# An antibody Fv on the helices of tetratricopeptide repeat domain 32

The surface covered here belongs to tetratricopeptide repeat domain 32 from Boreoeutheria. It is mostly helical, with small hydrophobic patches set among acidic and basic side chains.

Target: MEGRQEQERQKTLALAQARFQKGEYIEAEALYSAYIRQCACAAAVGTSPRSKCSPKDLATAYNNRGQIKYFRVDFDDAMDDYTSAIQVQPNFEVPYYNRGLILYRLGYFDEALEDFKKVLDLNPGFHDATLSSKQTILDKEEKQRRNPKKKSLKNLT

Starting Fv: VH: QVQLLESGGGLVQPGGSLRLSCAASGFTFDSLGMSWVRQAPGKGLEWVSGIILAVDITYYADSVKGRFTISRDNSKNTLYLQMNSLRAEDTAVYYCARHSYEETPPGPFDYWGQGTLVTVSS VL: QSVLTQPPSASGTPGQRVTISCSGSSSKFRIMRFSWYQQLPGTAPKLLIYKNNKRPSGVPDRFSGSKSGTSASLAISGLQSEDEADYYCSADGYTPADWVFGGGTKLTVL

Binder residues carry the prefix H: or L: for the heavy or light chain, and target residues have none. Numbering is sequential along each chain. All structures and effects here are computed, so each verdict comes from a prediction rather than an experiment.

Each step is compared with the reference, the best design so far. Its swaps are carried forward only if computed binding goes up.

## Hydrophobic patches and the light-chain edge

Step 1 pairs H:I57→K with L:I31→F, and computed binding goes down. The isoleucine at H:57 rests on V88, whereas lysine only grazes P90 and N91. Phenylalanine keeps the contacts with M79, L103 and Y108 and adds L106, but the pose shifts, and H:I52 leaves Q87 and V88. Uncovering V88 may be part of the cost.

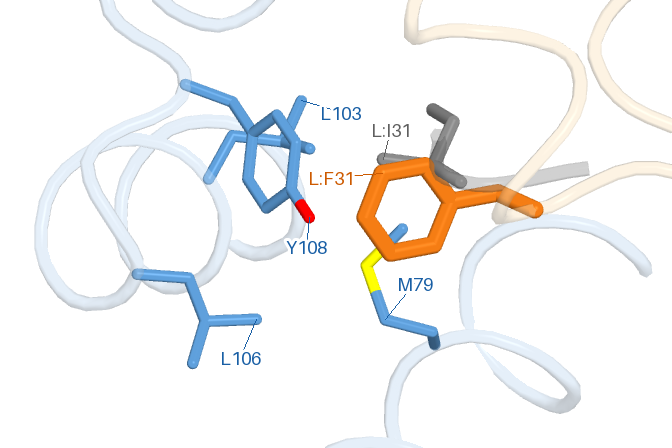
L:I31→F beside M79, L103, L106 and Y108, with the old side chain gray, the new one orange and target residues blue. These views use one predicted model apiece and draw its polar contacts as dashes; some don't hold up in repeat predictions, and the text doesn't count them.

With H:L32→S, H:P105→I and L:I31→V in step 2, computed binding falls. Serine gives up leucine's hold on A40. H:105 trades packing against Y62 and S84 for contact with V88 and a backbone hydrogen bond to S84, while valine keeps the partners of L:I31. The heavy-chain losses are the likelier cause.

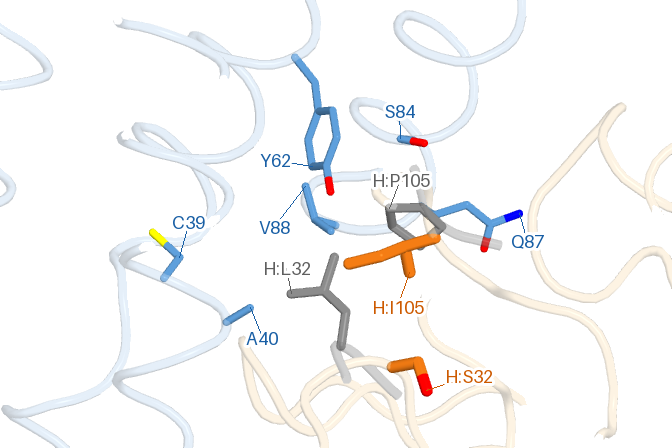
H:P105→I and H:L32→S with A40, Y62, S84 and V88.

Step 3 makes L:Y94→Q and L:P96→I, sending computed binding far down. Tyrosine lies against R99 and E114, hydrogen-bonding to E114 and, through its backbone, to R99. Glutamine merely brushes T83 and R99, and isoleucine loses proline's fit against I86 and Q87. CDR-L3 seems to need its ring and its rigid turn, or at least one of them.

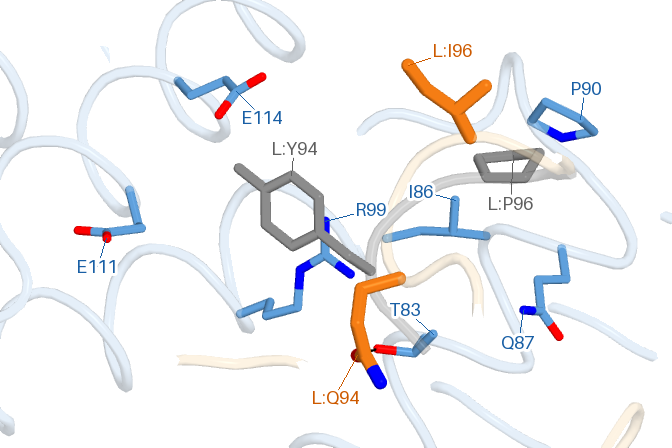
L:Y94→Q and L:P96→I near I86, Q87, R99 and E114.

Computed binding drops sharply in step 4, with L:R30→S, L:R33→P and L:P96→L. No reliable pose emerges, so only the old contacts can be read. L:R30 pairs with E111 and leans on Y108, L:R33 pairs with D80, and the proline meets I86 and Q87. Stripping positive charge from opposite these acids is a plausible cause.

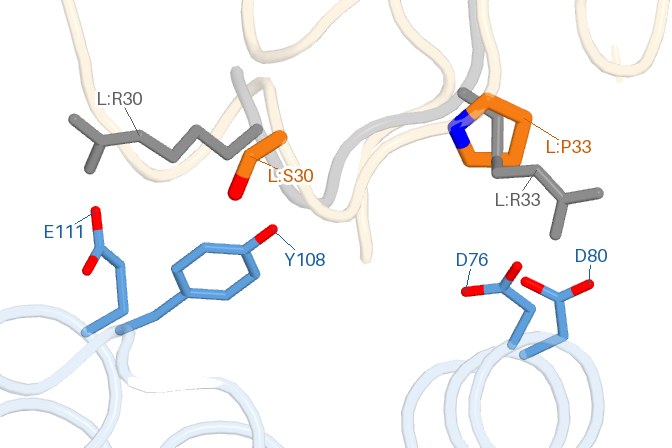
L:R30→S and L:R33→P overlaid near D76, D80, Y108 and E111.

## The central helix and its flanks

Step 5 brings H:E103→G and H:P106→T, and computed binding goes up. Glutamate's salt bridges with R37 and R65 and its backbone bond to Y62 give way to a glycine backbone bond to S84. Threonine keeps proline's packing on Q87 and adds a hydrogen bond. A more pliable CDR-H3 may settle better on this helix, though neither swap is tested alone. This design becomes the reference.

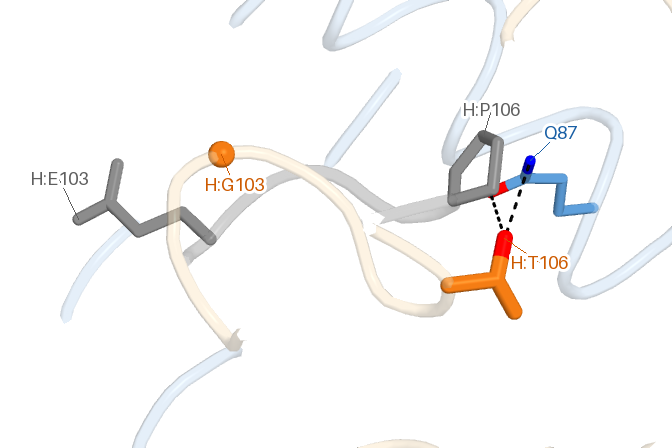
H:E103→G and H:P106→T overlaid beside Q87.

H:I52→L, L:S27→Y and L:I31→D make up step 6, where computed binding goes down steeply. The model cannot place the variant with confidence. In the reference, H:I52 covers Q87 and V88, L:S27 hydrogen-bonds to E111, and L:I31 sits against L103, Y108 and E111. Aspartate probably suits neither that hydrophobic patch nor the neighbouring acid.

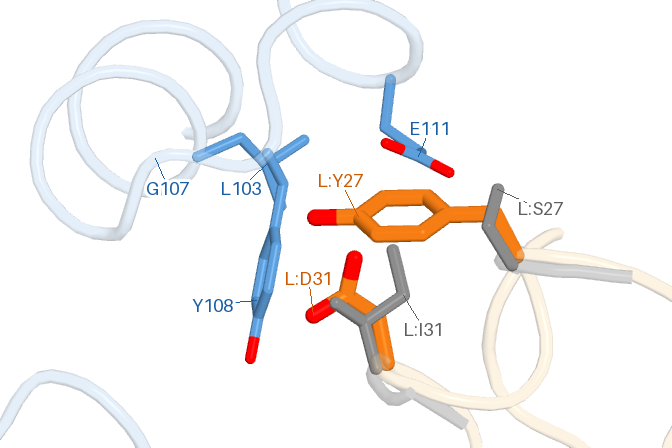
L:I31→D and L:S27→Y overlaid near L103, Y108 and E111.

Step 7 combines H:L32→W, L:K28→N and L:Y94→E, at a large cost in computed binding. The pose is again uncertain. Tryptophan is bulky for leucine's place on A40, and the other swaps remove a positive charge near E111 and put a negative one by E111 and E114. Crowding and repulsion are both possible.

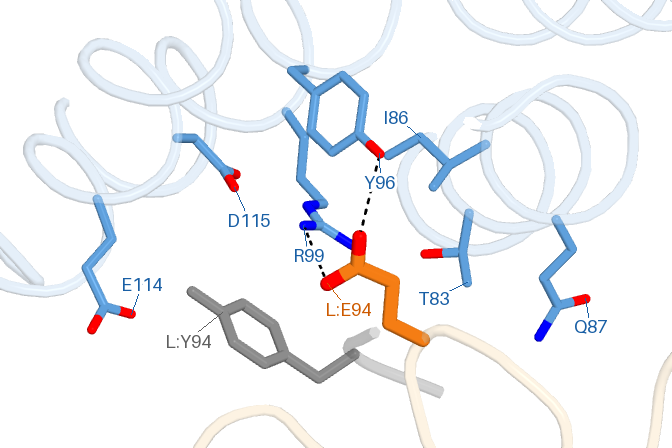
L:Y94→E near R99, E114 and D115.

After H:L32→R, L:R33→W and L:Y94→F in step 8, computed binding is lower. H:32 lets go of A40. Tryptophan lies against D76 and D80 and hydrogen-bonds to D80, but cannot replace the salt bridge. Phenylalanine holds R99 yet loses E111 and, lacking a hydroxyl, the bond to E114. The ring alone appears to do only part of tyrosine's job.

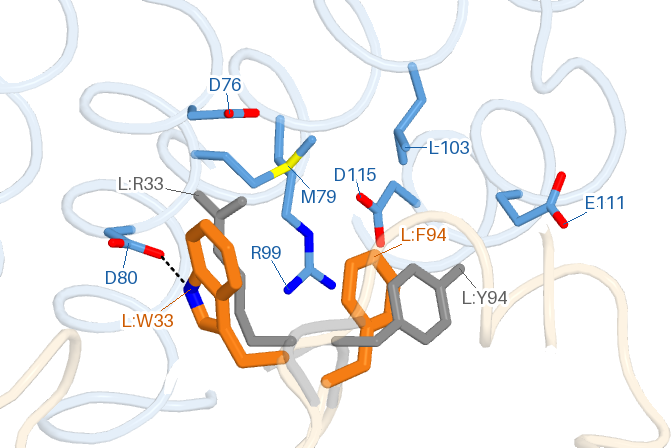
L:Y94→F and L:R33→W with D76, D80, R99 and E111.

## CDR-H2 and its neighbours

Step 9 tries H:D56→E and H:Y59→H, and computed binding falls a long way. Aspartate's salt bridge with K52 and tyrosine's hydrogen bond to the Q87 backbone both vanish, and neither replacement finds a lasting partner. Since glutamate keeps the charge, reach and geometry may matter as much as chemical class.

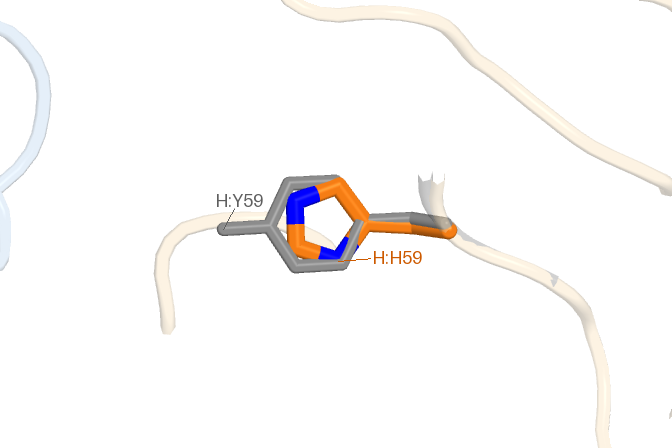
H:Y59→H in overlay, with no target residue close enough to be drawn.

Computed binding goes down with the swaps of step 10, H:L53→V, H:A54→I and L:K28→Y. H:53 still just skims A43, and the new tyrosine gains packing on E111 and E114. Isoleucine touches C39, A40, A43 and L58, but alanine's backbone bond with C53 disappears. H:V55 also loses L58 and H:I52 loses V88, suggesting that the added bulk displaces the loop.

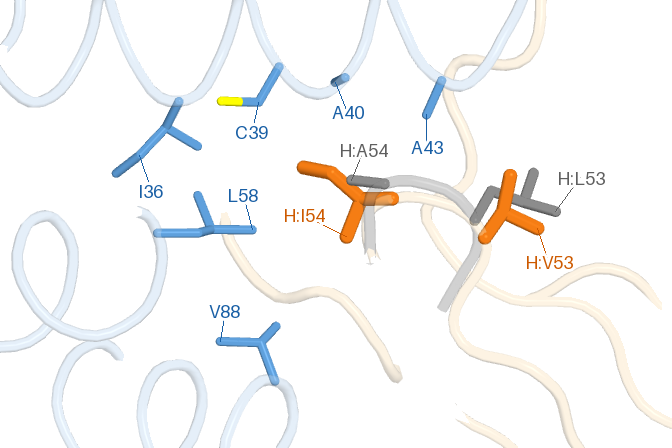
H:A54→I and H:L53→V among C39, A40, A43 and L58.

In step 11, H:I52→L and L:P96→K lower computed binding. Leucine keeps Q87 but misses V88, and lysine abandons proline's contact with I86. H:T104 gains packing on T83 and H:T106 a backbone bond to Q87, apparently too little to offset the lost hydrophobic contact.

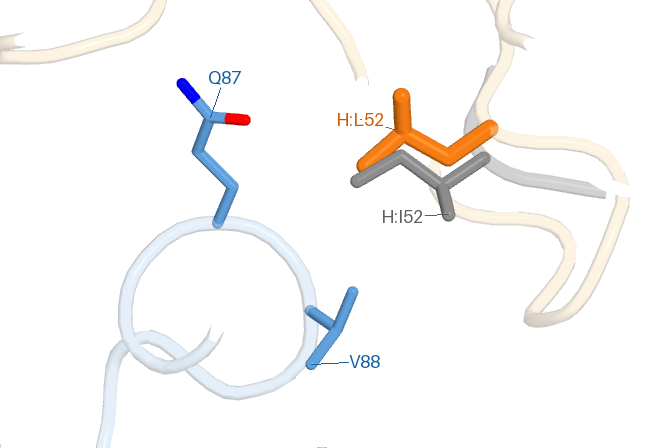
H:I52→L beside Q87 and V88.

Step 12 introduces H:F29→V, H:I52→Q and H:Y59→F, and computed binding holds about level. Valine touches C41 as phenylalanine does, while glutamine keeps Q87 without V88. H:59 exchanges its hydrogen bond for packing on Q87 and P90, and L:A97 gains a backbone bond to Q87. Gains and losses seem to cancel, and the reference stays.

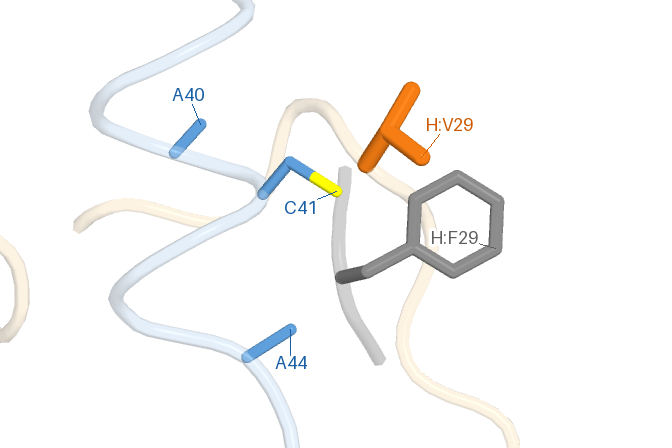
H:F29→V near A40, C41 and A44.

## The heavy-chain loops and the light chain beside them

Step 13 applies H:D30→S, H:P105→L and H:T106→I, and computed binding rises. Where aspartate has no stable partner, serine nestles against A43 and A44 and hydrogen-bonds to the backbone of A40 and A44. Leucine replaces proline's packing on S84, Q87 and V88 with a backbone bond to Q87, and H:106 moves from Q87 to D80 and T83.

H:Y101 now bonds to D81 and H:E102 reaches I36, although H:L32 and H:A54 lose their grip. The gain probably reflects this broader reseating, and the design becomes the reference.

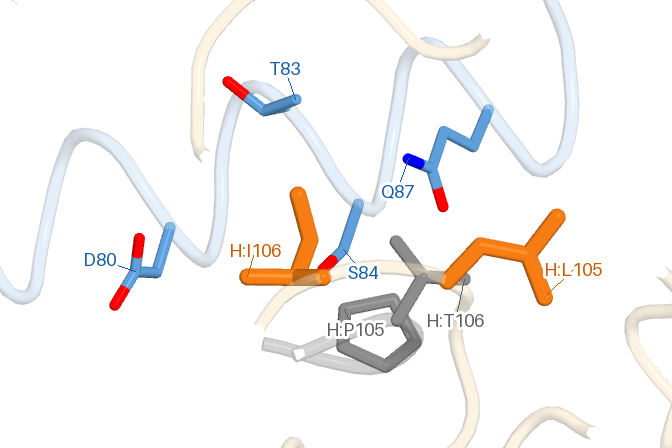
H:T106→I and H:P105→L overlaid with D80, T83, S84 and Q87.

H:L105→Q and L:R33→Y follow in step 14, and computed binding plunges. No dependable pose is found. Tyrosine cannot form arginine's salt bridge with D80. Glutamine could in principle keep leucine's backbone bond to Q87, so the old contacts do not fully explain the size of the fall.

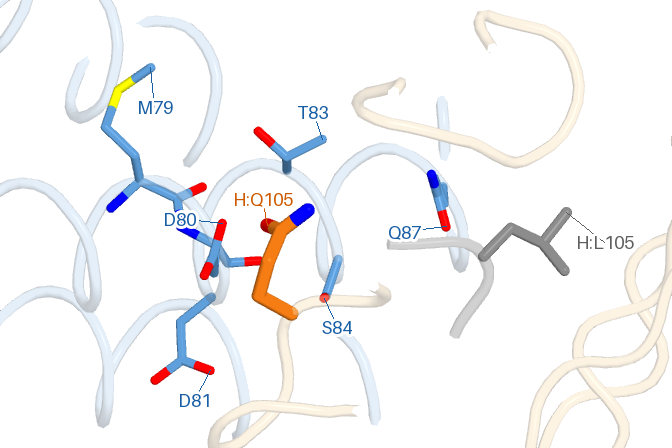
H:L105→Q overlaid near D80, T83, S84 and Q87.

With H:A54→V and L:R33→S, step 15 brings computed binding down. Valine presses on C39 and L58, which alanine only skims, but H:V55 loses L58 and H:D56 its salt bridge with K52. Serine leaves D80 behind. A new salt bridge from L:K51 to D77 and added packing on V88 seem not to compensate.

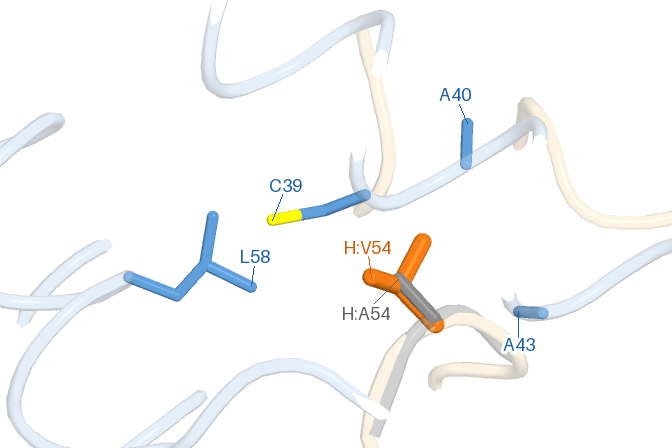
H:A54→V among C39, A40, A43 and L58.

Step 16 makes H:S31→N, H:T104→A and L:R30→Y, and computed binding declines. H:31 remains marginal, and tyrosine rests on Y108 as arginine does. Alanine still touches S84 but loses threonine's hydrogen bond to it and the packing on Y62. This loss, along with a looser hold by H:S30 on A40 and A44, is a likely explanation.

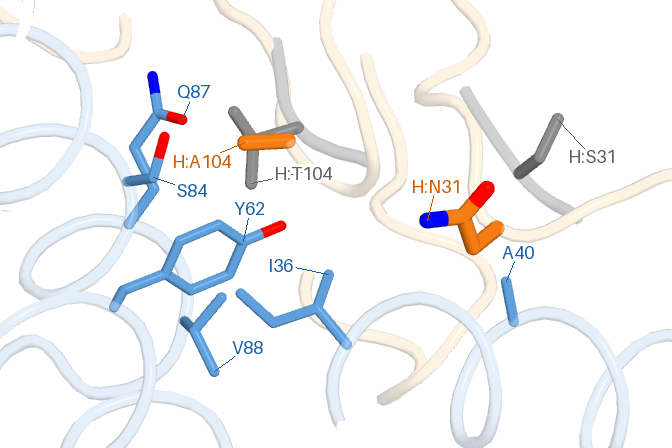
H:T104→A and H:S31→N with I36, A40, Y62 and S84.

For H:I52→Q, H:A54→F and L:I31→Y in step 17, computed binding goes far down. The variant has no trustworthy pose. Glutamine at H:52 also appears in the neutral step 12, so suspicion falls more on the rings, which may crowd the space by C39 and L58 or the patch at L103 and Y108.

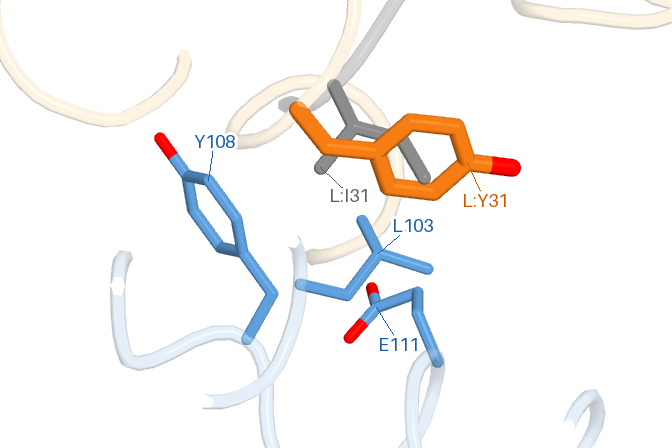
L:I31→Y near L103, Y108 and E111.

## The interface as a whole

The best design is that of step 13, carrying H:D30→S, H:E103→G, H:P105→L and H:P106→I. Its computed binding is far above that of the start, and its interface is predicted with confidence.

Final Fv: VH: QVQLLESGGGLVQPGGSLRLSCAASGFTFSSLGMSWVRQAPGKGLEWVSGIILAVDITYYADSVKGRFTISRDNSKNTLYLQMNSLRAEDTAVYYCARHSYEGTLIGPFDYWGQGTLVTVSS VL: QSVLTQPPSASGTPGQRVTISCSGSSSKFRIMRFSWYQQLPGTAPKLLIYKNNKRPSGVPDRFSGSKSGTSASLAISGLQSEDEADYYCSADGYTPADWVFGGGTKLTVL

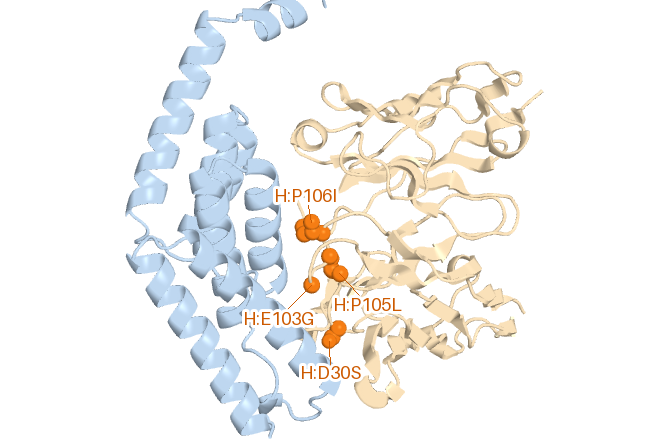
The final complex, with the target pale blue, the binder pale orange and side chains that differ from the start as orange spheres.

Because every step changes several residues, preferences at single positions remain inferences. On the helix from D80 to V88, the predictions favor a CDR-H3 with glycine at H:103 and aliphatic residues in place of proline at H:105 and H:106. H:T104 supplies a hydroxyl for S84, H:Y101 bonds to D81, and H:E102 pairs with R65.

Around that centre, they favor a small hydroxyl at H:30 for the A40 and A44 backbone, and a short acid at H:56 for K52. Compact hydrophobic residues suit H:52 against V88, H:55 against P55 and L58, and L:31 against L103 and Y108. H:59 needs a tyrosine or similar ring by Q87. The light chain also does best with arginine at L:33 for D80, tyrosine at L:94 for R99 and E114, and proline at L:96.

The predictions disfavor extra bulk at H:54 and L:31, acids facing E111 and E114, and new packing bought at the price of the salt bridges to D80 and K52.